Scientist: What surface does this binder cover on the very short patch repair endonuclease?

Colleague: It lies across helices and loops where aromatic side chains sit among many charged ones. All structures and outcomes here are computed, with each swap's effect inferred from how a model rates the interface.

Scientist: The target is MADRLTPEQRRLNMSRIRCRDTKPEFAVRRALHSMGFRYRLHVGDLPGRPDLVLPKWRCVVQVHGCFWHGHGCALFRWPATRQEFWREKIAGNVRRDRRNEAELMERGWRLVTVWECALKGRLRLHEDEFRAALAESVRSAQSQCEISSRPEPPPYEA

The starting design, a 66-residue minibinder, is MEDLARMDMDELAEENDRRLADYEELARSRGGDHRAYRRARRLLREVEQAMYEQRQLEDAARARRQ

Binder E48, in helix 3, rests against target W68. Is E48Y predicted to be enhancing, neutral or detrimental for affinity?

Colleague: Strongly detrimental. The model cannot place this mutant with confidence, so there are no new contacts to interpret. An aromatic neighbor evidently doesn't guarantee that a ring will fit.

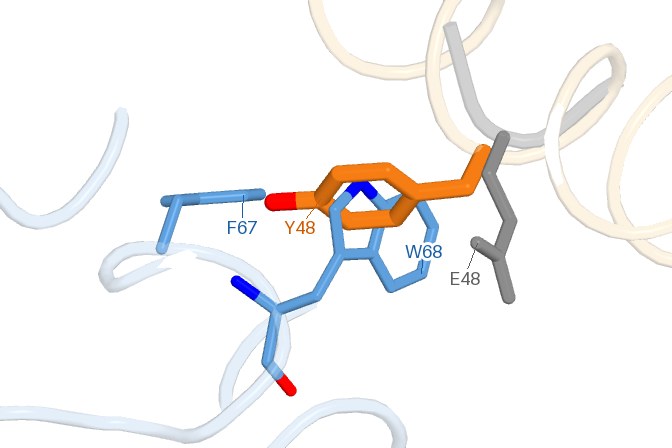
E48Y overlaid on the earlier pose near target F67 and W68, with the old side chain gray, the new one orange and target residues blue. The close-ups each come from a single predicted structure, whose polar contacts are dashed; only those that persist from model to model count as bonds in the text.

Scientist: E48I replaces the same glutamate beside target W68. Better, worse or a tie?

Colleague: Far worse in the prediction, again without a reliable pose. Both replacements remove the charge and change the shape, and either could matter.

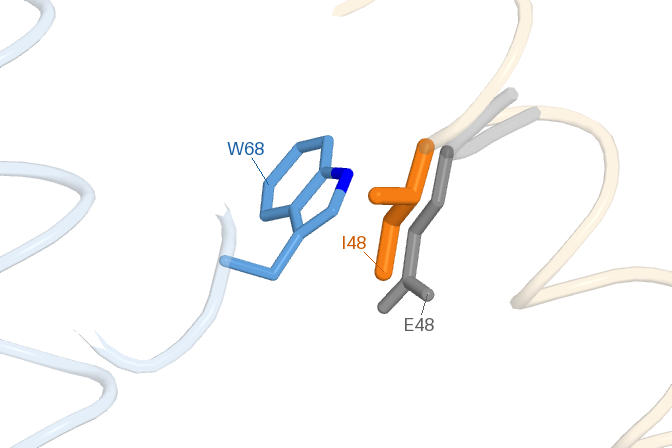
E48I overlaid on the earlier pose beside target W68.

Scientist: Binder Y23, in helix 2, leans on target R49. Would you expect Y23D to loosen the hold?

Colleague: Yes, it is predicted to loosen. The aspartate gains a salt bridge and a backbone hydrogen bond with target R49, but the binder shifts and its N16 loses a hydrogen bond to target K89. The new charge pair may not repay that rearrangement.

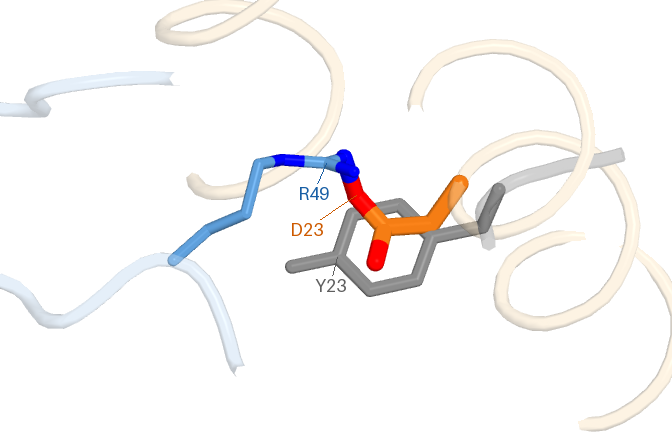
Y23D beside target R49.

Scientist: Binder D59, in helix 3, touches target P79 and A80, and hydrogen-bonds to the A80 and T81 backbone and to T81 itself. Does D59W give a stronger binder, a weaker one or no change?

Colleague: A much weaker predicted binder, with no dependable pose. A small carboxylate can accept several hydrogen bonds from a loop, which a bulky indole probably cannot replace.

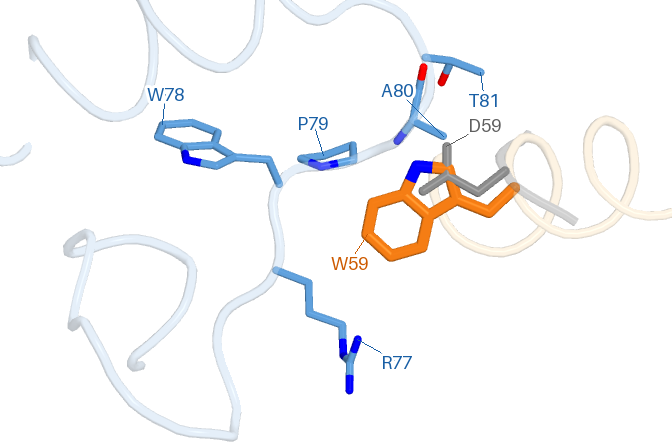
D59W overlaid on the earlier pose near target P79, A80 and T81.

Scientist: Binder E24, in helix 2, only grazes target R96. Should I expect E24Y to leave binding intact?

Colleague: It changes predicted binding for the worse. The tyrosine lies against target R96 and hydrogen-bonds to target D97, but the binder moves. Its A13 leaves target F85 and its N16 loses target K89, which may outweigh the gains.

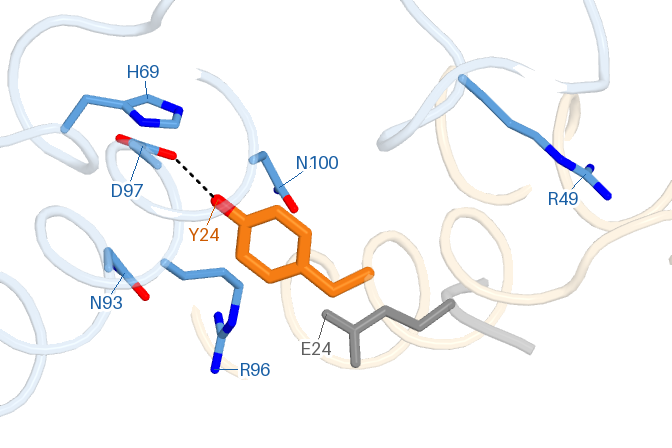
E24Y among target residues including R96 and D97.

Scientist: How would you classify Y23W, another swap of the binder tyrosine against target R49?

Colleague: Detrimental to predicted affinity. Tryptophan keeps that contact, but the pose shifts. Binder N16 loses target K89, binder M51 loses target W86, and binder R55 loses target F67. Since smaller and larger replacements both move the binder, tyrosine may help seat it.

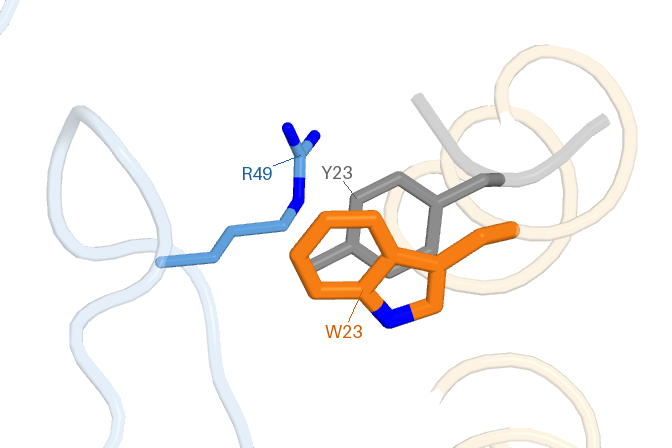
Y23W beside target R49.

Scientist: Binder Y37, in helix 3, also lies against target R49. What tag does Y37F get?

Colleague: Better, by prediction, so this mutant becomes the incumbent. The ring stays on target R49, and a shift settles binder E24 against target R96. The ring seems to be the useful part, while the hydroxyl had no apparent partner on the target.

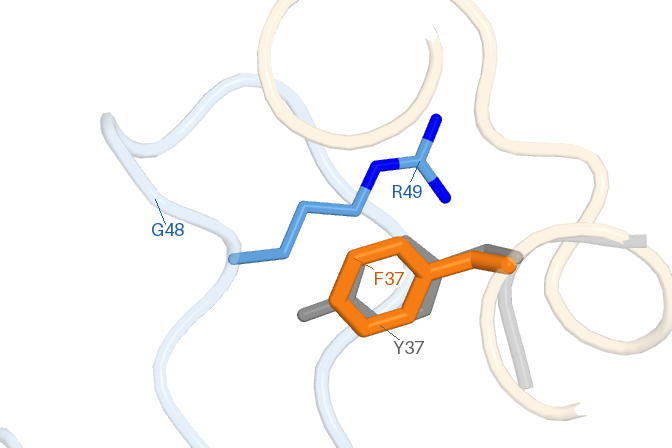
Y37F near target G48 and R49, with the old binder overlaid on the new pose.

Scientist: We carry Y37F forward, then. Binder R28, in helix 2, has no consistent target contact. Would R28Y loosen the hold?

Colleague: Yes, the modelled hold is much looser. The tyrosine meets target P47, G48 and N100, hydrogen-bonding to the last. But as the binder shifts, its M9 leaves target R82 and W86, and its D10 loses the salt bridge to target R82. The new contacts seem to come at the expense of the helix's other end.

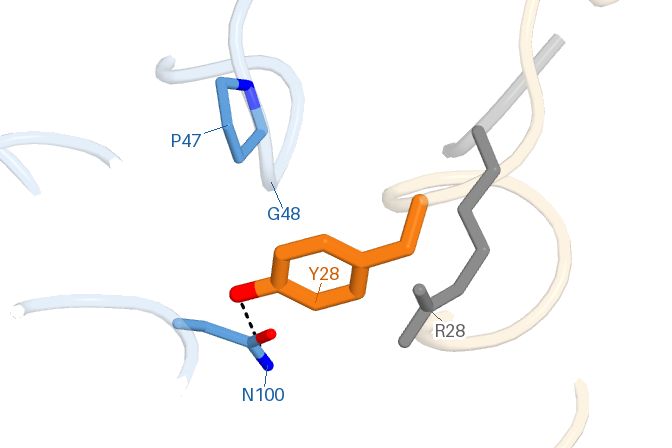
R28Y with target P47, G48 and N100.

Scientist: Binder L26, also in helix 2, makes a backbone hydrogen bond with target R49. Which bin does L26W go in?

Colleague: Weaker binder, by a large predicted margin. The binder adopts a different pose, with the tryptophan scarcely reaching target R49. Even a backbone contact can depend on the side chain, perhaps because added bulk alters how the helix sits.

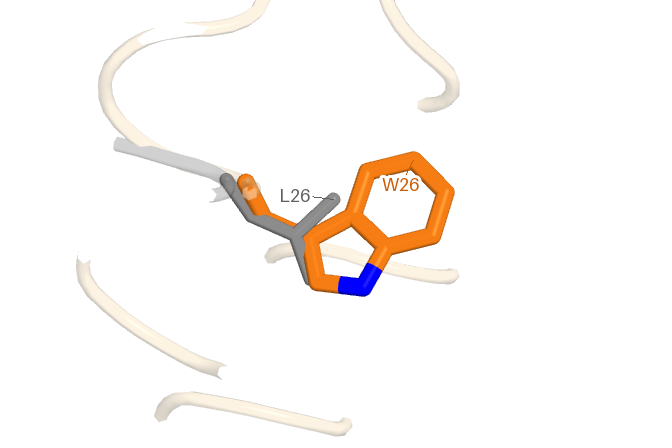
L26W with the old binder overlaid on the new pose and no target residue near enough to draw.

Scientist: In the incumbent, binder E48 both touches target W68 and makes a backbone hydrogen bond with it. Does E48T leave binding intact?

Colleague: No, the prediction is far worse, and no trustworthy pose emerges. Aromatic, aliphatic and small polar replacements all fare badly. That suggests a need for glutamate's charge or flexible reach, though the contacts don't say which.

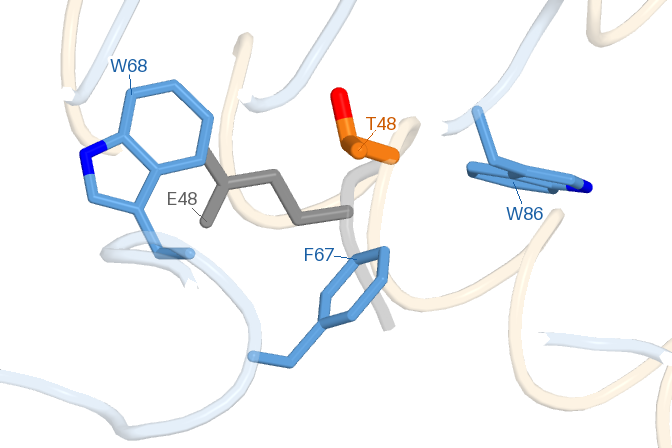
E48T near target F67, W68 and W86.

Scientist: Binder A27, in helix 2, now just brushes target R49. Is A27E enhancing, neutral or detrimental?

Colleague: About neutral for predicted affinity, so the incumbent stays. The pose shifts, and the glutamate touches target G48 and hydrogen-bonds to target N100. That bond may merely replace ones the carboxylate would make with water.

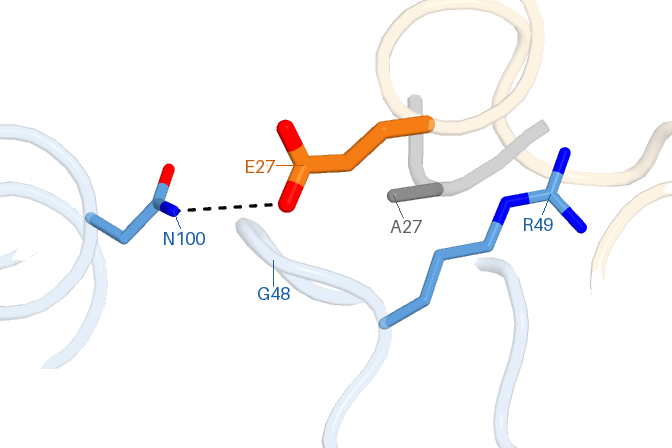
A27E near target G48, R49 and N100.

Scientist: Binder D17, in helix 2, forms a salt bridge with target K89. Is D17Y better, worse or a tie?

Colleague: Far worse, as modelled. In a different pose, the tyrosine contacts target W68, F85, W86 and K89, and hydrogen-bonds to the lysine. That extensive packing apparently cannot make up for the charge pair and the original seating.

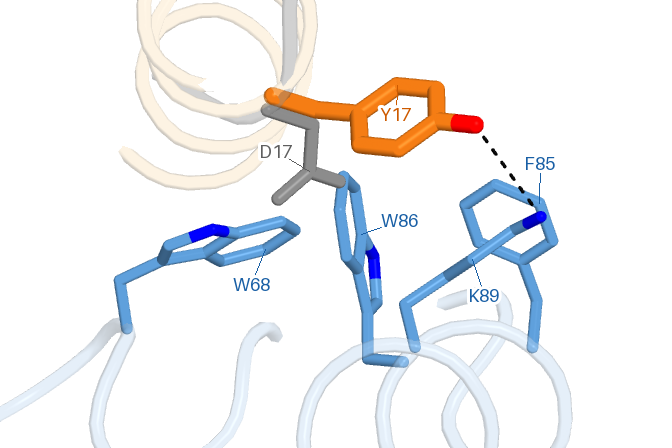
D17Y with target W68, F85, W86 and K89, the old binder overlaid on the new pose.

Scientist: And would D17F, replacing the same partner of target K89, loosen the hold?

Colleague: Yes, greatly, according to the model. The ring meets target W68, W86 and K89, while the binder shifts and its M9 and D10 lose target R82. With or without a hydroxyl, a ring seems a poor substitute for the small acid.

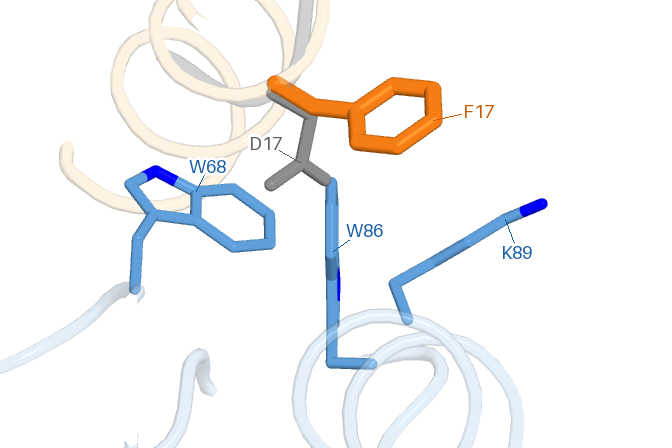
D17F with target W68, W86 and K89, the old binder overlaid on the new pose.

Scientist: Binder R62, near the end of helix 3, rests on target T81. Is R62T stronger, weaker or no change?

Colleague: Essentially no predicted change, and the incumbent stays. Threonine hardly reaches target T81, while a shift pairs binder R45 with target E25. The old contact may be minor, or the new salt bridge may offset its loss.

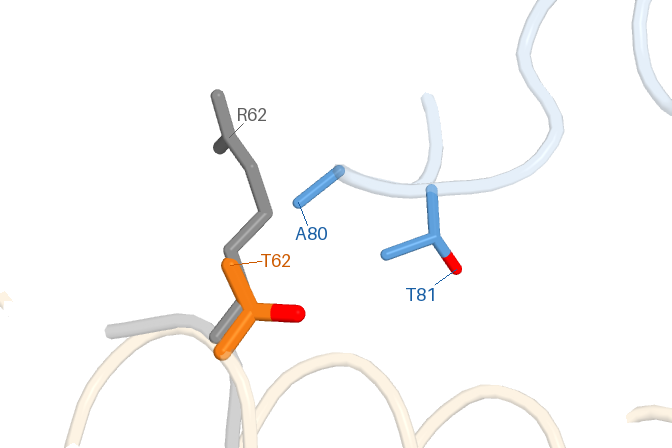
R62T near target A80 and T81.

Scientist: Binder H34, in helix 3, lightly touches target H42, V43 and R49. Should H34L leave binding intact or change it?

Colleague: It changes predicted binding for the better and joins Y37F in the incumbent. Leucine nestles against target H42, and binder R38 gains a hydrogen bond to that histidine. A nonpolar side chain probably fits the ring more snugly and costs less to take out of water.

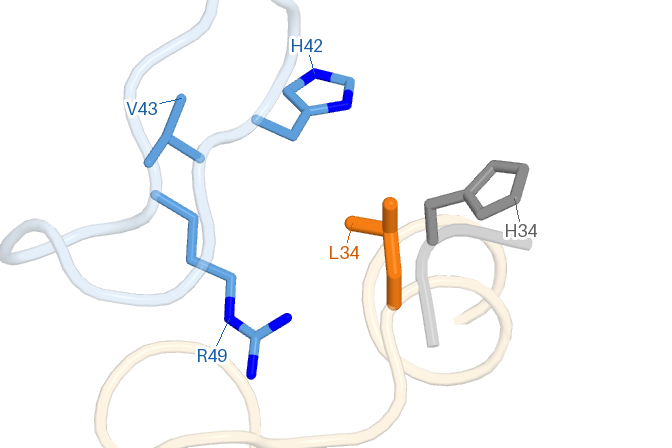
H34L near target H42, V43 and R49.

Scientist: Binder R55, in helix 3, lies against target F67, P79 and W86. How do you classify R55M?

Colleague: Enhancing, by prediction, and it is kept. Methionine holds the same neighbors, although binder R38 stops packing against target H42. It likely supplies arginine's flexible reach without putting a charge in a nonpolar pocket.

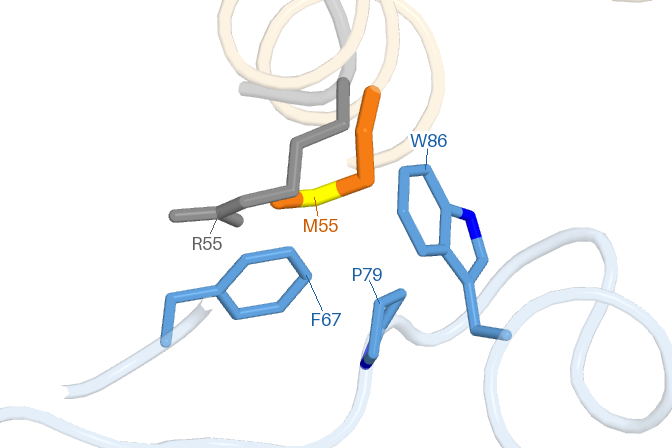
R55M with target F67, P79 and W86.

Scientist: Which design comes out best overall?

Colleague: H34L/Y37F/R55M, with a confidently modelled interface and a far better prediction than the start. Its sequence is MEDLARMDMDELAEENDRRLADYEELARSRGGDLRAFRRARRLLREVEQAMYEQMQLEDAARARRQ

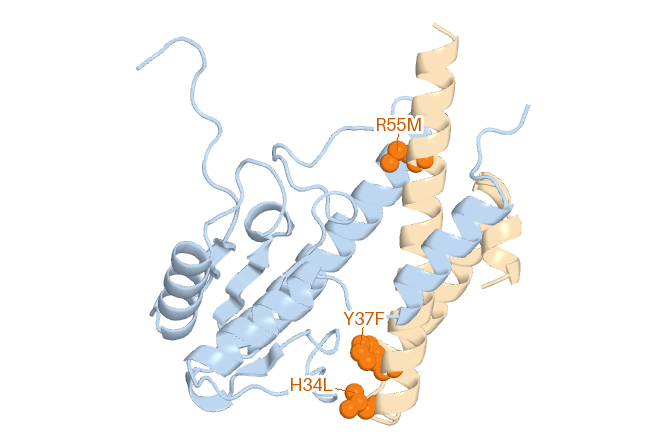
The final complex, with the target pale blue, the binder pale orange and the changed side chains as orange spheres.

Scientist: So what does this target want from a binder?

Colleague: The predictions favor nonpolar contacts framed by well-placed acids. Binder M51 and M55 cover the patch formed by target F67, W68, P79, F85 and W86. Phenylalanine suits binder position 37 against target R49, and leucine suits position 34 near target H42.

They also favor keeping binder D17 for target K89, E48 for target W68, and D59 for the target loop at A80 and T81. Binder D10 and E58 pair with target R82, though neither is tested by a swap. Tyrosine remains preferred at binder position 23, while 27 and 62 tolerate the swaps tried.

They disfavor replacing those tested acids or introducing bulky rings along helix 2, where new local contacts repeatedly come with a displaced binder and weaker predicted binding.